# Reading an antibody interface: a DUF4314 domain and its Fv binder

## The sequences and the site

The target is a DUF4314 domain-containing protein from Bradyrhizobium; the sequence may be one domain of it. The binder is an antibody Fv, with a heavy chain (HC) and a light chain (LC).

Target: MRKPPFANGDRIRLIAMVDDPAPVAPGTEGTVSGEPTFFDQSWDVPVQWDNGRTLSMVVPPDTAEKI

Starting binder: VH: QVQLVQSGAEVKKPGSSVKVSCKASGGDFSNYYDSWVRQAPGQGLEWMGWIDPKNGETNYAQKFQGRVIITADESSNTAYMELNSLKSEDTAVYYCAKLVVFPSGGGPGQAHLLIVIWGQGTMVTVSS VL: DIVLTQTPLSLPVSLGDQASISCRSSQSLLDSDGKNQLHWYLQKPGQSPKLLIYKASKRLSGVPDRFSGSGSGTDFTLKISRVEAEDLGVYFCSQGLTSSQITFGAGTKLELK

This is the structural model for those sequences.
Amino acid sequence: MRKPPFANGDRIRLIAMVDDPAPVAPGTEGTVSGEPTFFDQSWDVPVQWDNGRTLSMVVPPDTAEKI
Amino acid sequence: QVQLVQSGAEVKKPGSSVKVSCKASGGDFSNYYDSWVRQAPGQGLEWMGWIDPKNGETNYAQKFQGRVIITADESSNTAYMELNSLKSEDTAVYYCAKLVVFPSGGGPGQAHLLIVIWGQGTMVTVSS
Amino acid sequence: DIVLTQTPLSLPVSLGDQASISCRSSQSLLDSDGKNQLHWYLQKPGQSPKLLIYKASKRLSGVPDRFSGSGSGTDFTLKISRVEAEDLGVYFCSQGLTSSQITFGAGTKLELK
Repeated sequence: MRKPPFANGDRIRLIAMVDDPAPVAPGTEGTVSGEPTFFDQSWDVPVQWDNGRTLSMVVPPDTAEKI
Repeated sequence: QVQLVQSGAEVKKPGSSVKVSCKASGGDFSNYYDSWVRQAPGQGLEWMGWIDPKNGETNYAQKFQGRVIITADESSNTAYMELNSLKSEDTAVYYCAKLVVFPSGGGPGQAHLLIVIWGQGTMVTVSS
Repeated sequence: DIVLTQTPLSLPVSLGDQASISCRSSQSLLDSDGKNQLHWYLQKPGQSPKLLIYKASKRLSGVPDRFSGSGSGTDFTLKISRVEAEDLGVYFCSQGLTSSQITFGAGTKLELK
């Protein structure tokens, strides 16, 4: 059984968002806002970013740290 | 191997009901919804609805509201679709599917839907 | 309802040809995060549909790189750079922009001349 990289409710800080045309900036903080979903060899991690954005992370290749 | 295996073909009279089952195996299906799509002979694909098997929440296409019932048994990885008051135009292949739901931060109706895995299909024929 | 119009409905080819299939949406499929919620499926004869391309341009793992998707908003294209026999069948575009509706194009039958 695969383990998600983050859990619903985690506080995170974005390190990098890869291959997105309008990425959230590195260093932005946010809260994981739902259960991550595994599809096509990656986790889609929904995030409510503190700047108001809601763009999900795709892990890999996106990276973040738990805070 | 991930697969969705559906119950066998059915021949029904107008006015009756049909219940098709769909068992998922060979993978981890947590966080997926179940969905149903039909295809009439020589026609395109028509979405019928979805269910979240964890909590039983459903969403039905407007065309089928009031006639379709989608249920799921999470412990057995089995979904069911029941269609009532059958008519000849309900003759179709009925597909179950696994659905990925991508949350969105937008306003109402905000999650996005992607069908990712389809069952083999169940032919339902409605004739007098 | 969001209507998807595919062209052509029938596309006769020879093996080795490039093929191009269009899908046009009655409404923009671009979501608030800049992602196009348009997907492509292939239904081979006698089989159920299979996912090829999701979110307009992302090739599902295992799908050959001769398949590519492009487009944004309302106009989308699926291309096959060199058609092989296993590529024959009916191609559907599909949209899942909201949680209450999935719709499909009418399909494009890729068939031998």

Residues are numbered sequentially along each chain shown, not by an antibody scheme. Both the structures and the effects are computed: a prediction model's view of the interface, not a laboratory assay, sets every label below.

The site combines strand residues, including target Phe38 and Phe39, with loops on either side. It offers greasy surface at Phe39, Pro21 and Pro46, acidic groups at Asp20, Glu35, Asp40 and Asp44, and basic groups at Arg2 and Arg53. Each round edits the parent sequence, meaning the best design so far. Try to guess each result before reading the answer.

## CDR-L1 beside the target's loops

Q: In round 1, LC aspartate 33 to leucine swaps a charged side chain in CDR-L1 for a greasy one. What happens to the predicted interface?

A: It ranks worse, so the starting binder remains the parent sequence. LC Asp33 hydrogen-bonds to target Thr54 and to the backbone of Leu55, and also packs against Leu55. Leu33 instead packs against Pro46, Thr54 and Ser56, with a backbone-to-backbone hydrogen bond to Ser56. The pose shifts, and the LC Lys35 salt bridge with target Asp20 disappears. A likely reason is that leucine cannot replace the polar bonds aspartate makes.

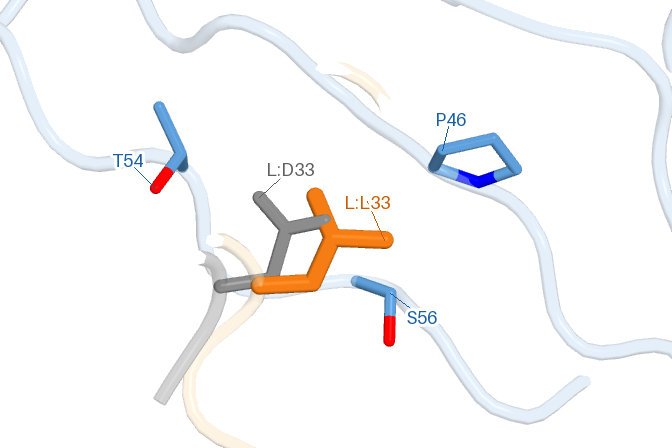
LC aspartate 33 to leucine near target Pro46, Thr54 and Ser56, with the old binder laid onto the new pose; the old side chain is gray, the new one orange and the target blue. The close-ups each come from a single predicted structure, whose polar contacts are dashed; the text goes by what most predictions agree on, which may be fewer bonds.

## The light-chain framework edge and CDR-L2

Q: Round 2 makes two edits: LC tyrosine 54 to glycine, in the framework next to CDR-L2, and LC arginine 59 to serine, within that loop. How does the pair fare?

A: The pair is far less likely to bind, by the model, and is dropped. In the parent sequence, LC Tyr54 packs on target Phe39 and Asp40 and hydrogen-bonds to Asp40, while Arg59 only grazes Asp40. With both edits, the model finds no placement it trusts. Glycine has no side chain to cover Phe39, which may explain much of the loss, but this round cannot separate the two edits.

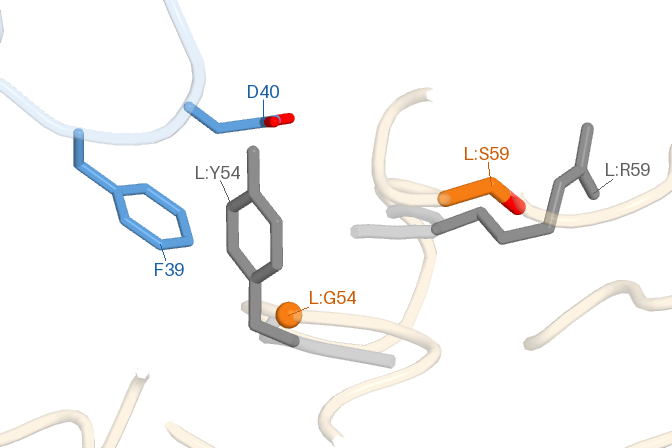
LC tyrosine 54 to glycine and LC arginine 59 to serine, near target Phe39 and Asp40.

Q: Round 3 changes only LC tyrosine 54, this time to valine. Does a small greasy side chain serve here?

A: No; the modelled interface deteriorates sharply, and the parent sequence stands. Again no reliable pose emerges. Because this edit is alone, the loss belongs to it. Valine is greasy but smaller than tyrosine and has no hydroxyl, so it probably gives up both contact area and the hydrogen bond to target Asp40.

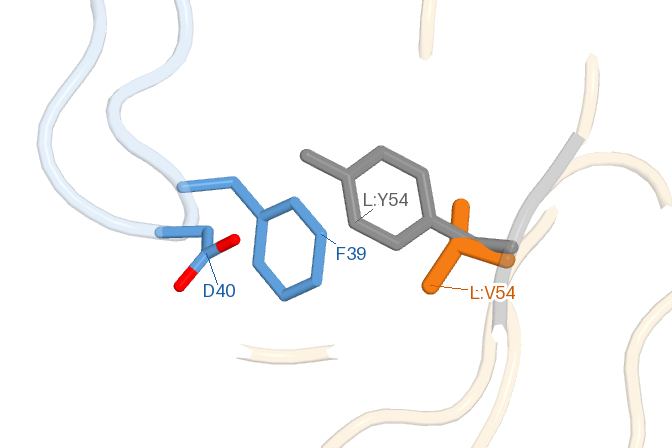
LC tyrosine 54 to valine, near target Phe39 and Asp40.

Q: Round 4 pairs LC tyrosine 54 to isoleucine with LC serine 61 to tyrosine, in CDR-L2. What does the model make of a bulkier residue at each end of this stretch than valine and serine?

A: The predicted effect is strongly negative, and neither edit is kept. The parent's LC Ser61 makes two hydrogen bonds to target Asp40, one from its backbone and one from its side chain. After the edits, the placement is no longer trustworthy. Tyrosine is much larger than serine and may crowd this spot, but Tyr54 is lost at the same time, so the blame cannot be divided.

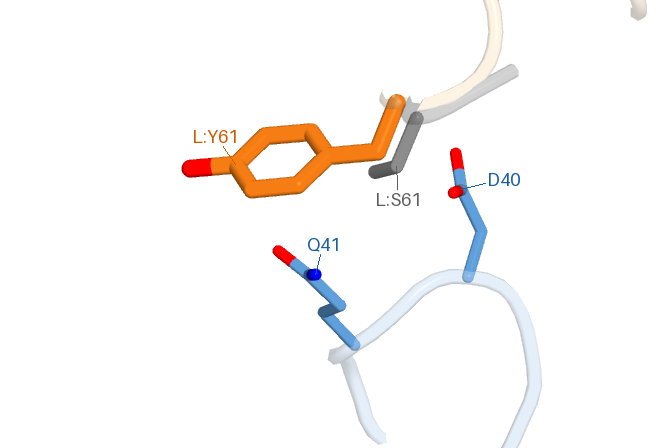
LC serine 61 to tyrosine near target Asp40 and Gln41, with the variant laid onto the earlier design's pose.

## CDR-H3, and the framework edge again

Q: Round 5 combines HC glycine 105 to serine, in CDR-H3, with LC threonine 98 to serine, in CDR-L3. Which way does the ranking move?

A: It moves down: the pair ranks worse and is not carried forward. HC Gly105 gives a backbone hydrogen bond to target Thr54; Ser105 packs on Thr54 without it. LC residue 98 has no steady target contact before or after. Elsewhere, HC Tyr32 loses its hydrogen bond to the backbone of Phe38 and LC Leu51 leaves Phe39, although LC Lys55 gains a salt bridge with Asp44. The lost contacts may outweigh the new ones, but the edits remain entangled.

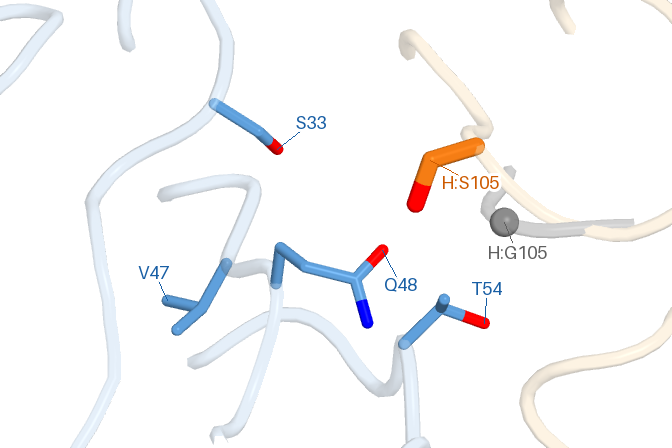
HC glycine 105 to serine, near target Ser33, Val47, Gln48 and Thr54.

Q: Round 6 tries two conservative-looking edits, LC tyrosine 54 to phenylalanine and LC leucine 60 to isoleucine. Are they tolerated?

A: The pair is predicted to destabilize the complex badly, so the parent sequence is unchanged. Both original residues pack on target Phe39 and Asp40, and with both replaced the model has no dependable pose. Phenylalanine keeps the aromatic ring but lacks the hydroxyl that bonds to Asp40, a plausible part of the loss. Leucine 60 changes too, so the hydroxyl's role is not isolated.

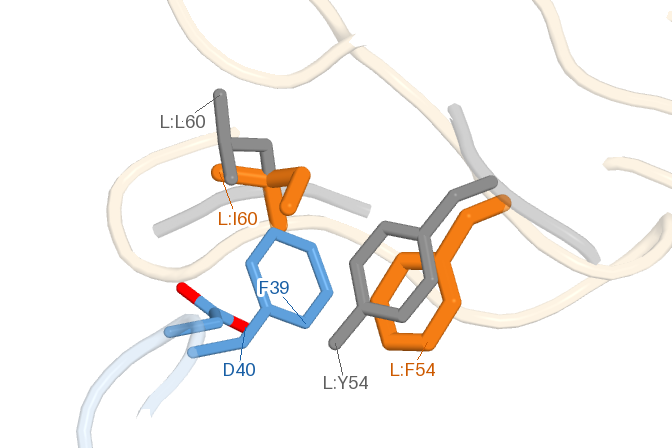
LC tyrosine 54 to phenylalanine and LC leucine 60 to isoleucine, near target Phe39 and Asp40.

## CDR-H3 and CDR-L1 together

Q: Round 7 makes HC valine 101 to lysine, in CDR-H3, and LC serine 32 to valine, in CDR-L1. What is the result?

A: The design ranks better, and both edits enter the parent sequence. The contacts explain little. HC Val101 only brushes target Thr37, and Lys101 has no steady contact at all. LC Ser32 has none either, while Val32 lightly touches Thr54. The clearest gain is nearby, where HC Val100 now packs on Thr37. Neither edit can be credited alone.

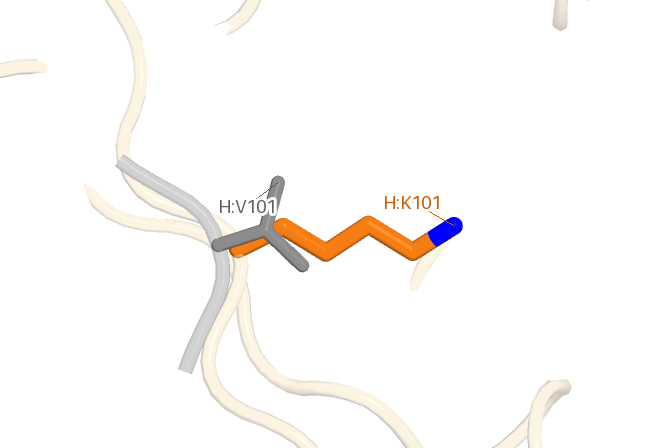
HC valine 101 to lysine, with no target residue close enough to be drawn.

Q: In round 8, LC glycine 34 to leucine adds a greasy side chain to CDR-L1. Does the model favor it?

A: Yes, it is more likely to bind, by the model, and Leu34 joins the parent sequence. Gly34 has no steady target contact, whereas Leu34 packs on target Pro21 and Ala22. LC Lys35 also packs on Pro21. LC Asp33 trades its hydrogen bonds to Thr54 and the Leu55 backbone for a salt bridge with Arg53. The new greasy contact is the likeliest source of the gain, and this edit stands alone.

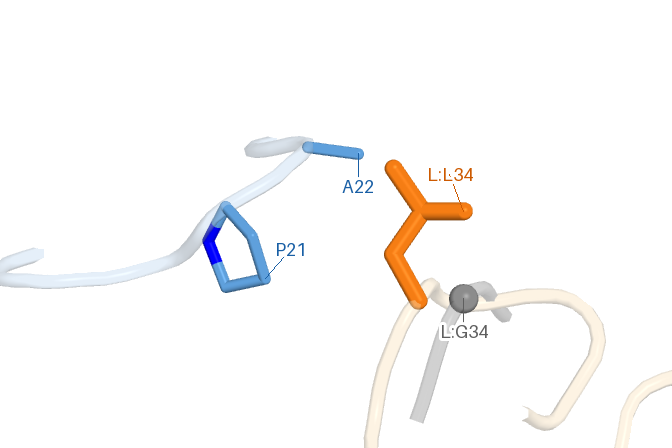
LC glycine 34 to leucine, near target Pro21 and Ala22.

## CDR-H1 and CDR-H3

Q: Round 9 joins HC serine 30 to tyrosine, in CDR-H1, with a second look at HC glycine 105 to serine. How does this pair rank?

A: The modelled interface improves, and both edits are carried forward. HC Ser30 barely reaches target Thr37; Tyr30 packs on Glu35 and hydrogen-bonds to it. HC Ser105 hydrogen-bonds to Arg53 and to the backbone of Thr54, and its own backbone bonds to Thr54. HC Asn31 moves its hydrogen bond from the backbone of Pro36 to that of Glu35 and adds one to Thr37. The extra polar contacts fit the gain, though it is shared between the edits. The same serine was in a losing pair in round 5, so its value may depend on its surroundings.

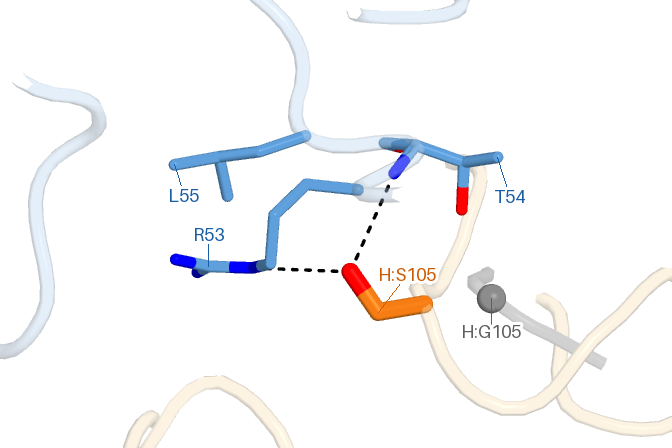
HC glycine 105 to serine, near target Arg53, Thr54 and Leu55.

Q: Round 10 changes HC serine 104 to glycine, next door in CDR-H3. Does removing this side chain matter?

A: Hardly: the variant ranks about level with the parent sequence, which stays as it is. HC Ser104 hydrogen-bonds to target Thr54 through its backbone, and Gly104 makes the same bond. Losing the side chain probably costs little because the listed contact never used it.

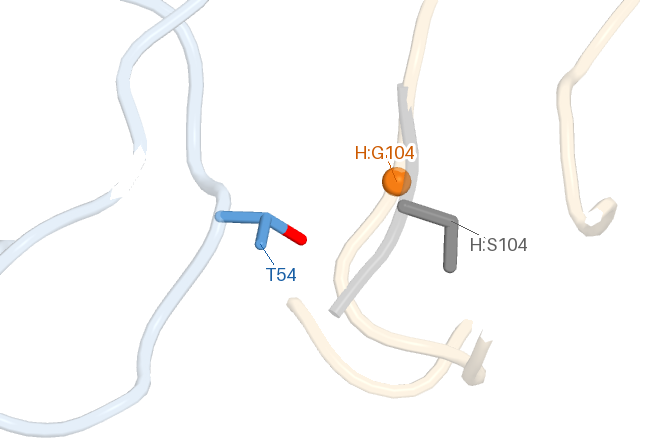
HC serine 104 to glycine, near target Thr54.

Q: Round 11 replaces an aromatic residue in CDR-H3, HC phenylalanine 102 to isoleucine. Is the ring needed?

A: Not by this prediction, which shows no clear change; Phe102 is retained. Phe102 packs on target Phe39 and Asp44, while Ile102 keeps only the Asp44 contact. Isoleucine is still greasy, and other binder residues cover Phe39, which may soften the loss.

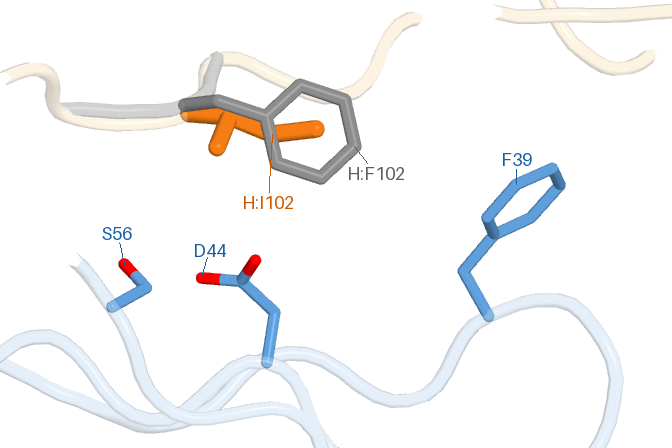
HC phenylalanine 102 to isoleucine, near target Phe39, Asp44 and Ser56.

## Both chains around the strands and loops

Q: Round 12 edits the light chain twice, with leucine 34 to valine and tyrosine 54 to asparagine. What does the model predict?

A: The pair ranks worse, and neither edit is adopted. LC Val34 holds target Ala22 but lets go of Pro21. LC Asn54 still packs on Phe39 but loses both contacts with Asp40. HC Ser104 also loses its backbone bond to Thr54, while HC Asp28 gains a hydrogen bond to the backbone of Arg2. Both new side chains are smaller than the old ones, which fits the reduced contact, but their shares of the loss are unknown.

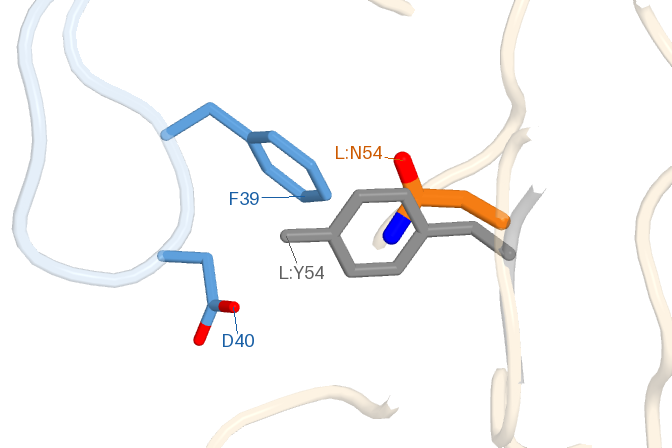
LC tyrosine 54 to asparagine, near target Phe39 and Asp40.

Q: Round 13 puts asparagine at two places: HC tyrosine 30 to asparagine and LC serine 61 to asparagine. Is either chain's contact missed?

A: Apparently not much, since the predicted effect is close to neutral; the parent sequence stays. HC Asn30 gives up both contacts with target Glu35 and only skims Thr37. LC Asn61 keeps its backbone bond to Asp40 and its packing on Gln41, but loses the side-chain bond to Asp40. Why these losses cost so little is not clear from the contacts, and one edit could be masking the other.

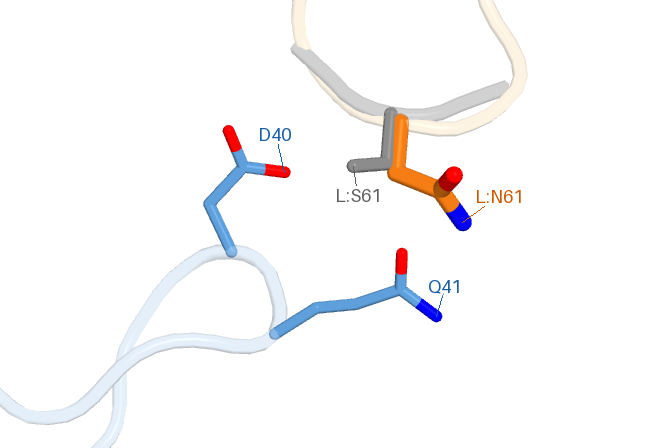
LC serine 61 to asparagine, near target Asp40 and Gln41.

Q: Round 14 joins HC tyrosine 32 to glutamine, in CDR-H1, with HC lysine 101 back to valine. Where does this leave the complex?

A: It is less likely to bind, by the model, so both edits are rejected. HC Tyr32 packs on target Thr37 and hydrogen-bonds to the backbone of Phe38; Gln32 just skims Phe38. HC residue 101 has no steady contact either way. HC Asp28 gains a salt bridge with Arg2, yet HC Phe102 leaves Phe39 and Ser104 loses its bond to Thr54. Glutamine lacks tyrosine's aromatic ring, a plausible cause, but the reversal at 101 may contribute.

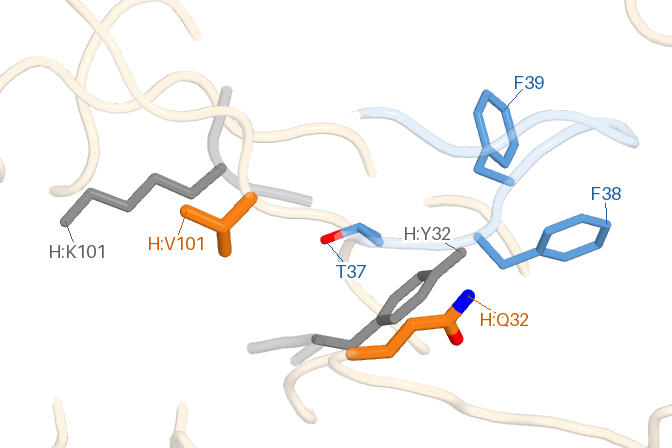
HC tyrosine 32 to glutamine and HC lysine 101 to valine, near target Thr37, Phe38 and Phe39.

Q: Round 15 returns to LC tyrosine 54 to isoleucine, now as a single edit. Does the improved parent sequence respond as the starting binder did in round 4?

A: No; this time the variant ranks about the same, and Tyr54 is kept. Ile54 merely grazes target Phe39 and has no bond to Asp40, yet the predicted complex holds. The contacts gained since the start may compensate. Round 4 also carried tyrosine at LC 61, however, so the background is not the only difference.

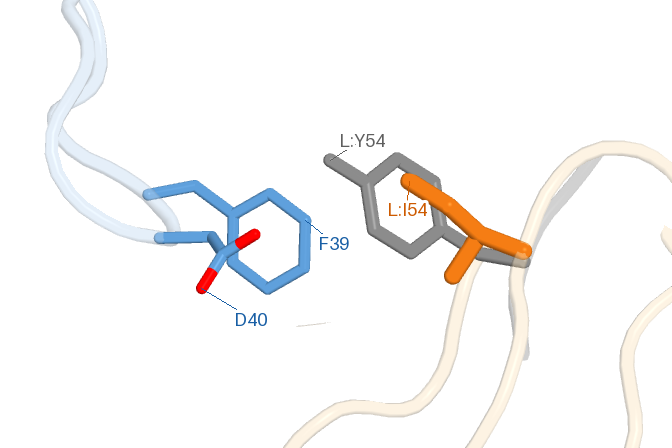
LC tyrosine 54 to isoleucine, near target Phe39 and Asp40.

## The final design and what this target wants

The best design is the parent sequence formed in round 9. It carries HC Tyr30, Lys101 and Ser105 with LC Val32 and Leu34, and ranks far better than the starting binder, by the model.

Final binder: VH: QVQLVQSGAEVKKPGSSVKVSCKASGGDFYNYYDSWVRQAPGQGLEWMGWIDPKNGETNYAQKFQGRVIITADESSNTAYMELNSLKSEDTAVYYCAKLVKFPSSGGPGQAHLLIVIWGQGTMVTVSS VL: DIVLTQTPLSLPVSLGDQASISCRSSQSLLDVDLKNQLHWYLQKPGQSPKLLIYKASKRLSGVPDRFSGSGSGTDFTLKISRVEAEDLGVYFCSQGLTSSQITFGAGTKLELK

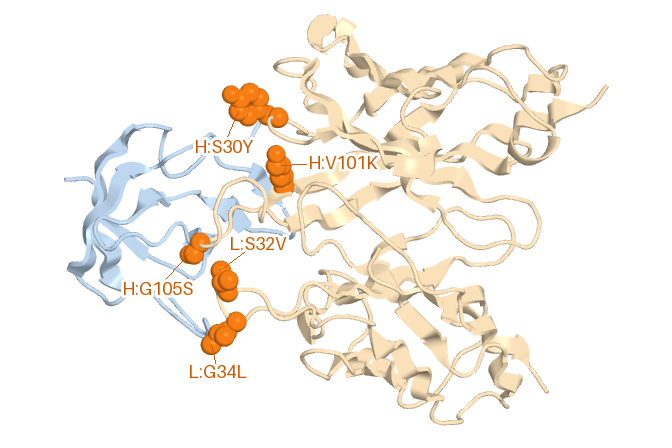
The whole final complex, with the target in pale blue, the binder in pale orange and the side chains that differ from the start as orange spheres.

The predictions favor a greasy center with polar contacts around it. Target Phe39 is covered by HC Phe102, Leu114 and Val116 and by LC Leu51, Tyr54 and Leu60. Position HC 102 appears to need a greasy side chain more than an aromatic one, since isoleucine ranks level.

At LC 54, tyrosine is the safest choice. Every replacement tried in the starting binder fails badly, and valine does so alone. In the improved design isoleucine is tolerated, so the need for tyrosine appears to depend on the rest of the interface.

In CDR-L1, the model favors an acidic residue at LC 33, which can serve target Thr54 and Leu55 or pair with Arg53, and a leucine at LC 34 to cover Pro21 and Ala22. LC Lys35 suits acidic Asp20, though no round edits it. Leucine at 33 is best avoided; valine at 34 is doubtful, as it was tested only with another edit.

In the heavy chain, tyrosine at HC 32 looks useful beside Thr37 and Phe38, again from a paired test. Serine at HC 105 can bond to Arg53 and Thr54, but it appears in both a losing and a winning pair. Tyrosine at HC 30 reaches Glu35, yet seems dispensable. Lysine at HC 101 travels with a gain that its contacts do not explain. At HC 104, the backbone bond to Thr54 matters more than the side chain, and glycine serves as well as serine.

At LC 61, a small residue that keeps the backbone bond to Asp40 is the cautious choice: asparagine passes in a neutral pair, while tyrosine appears only in a failed one.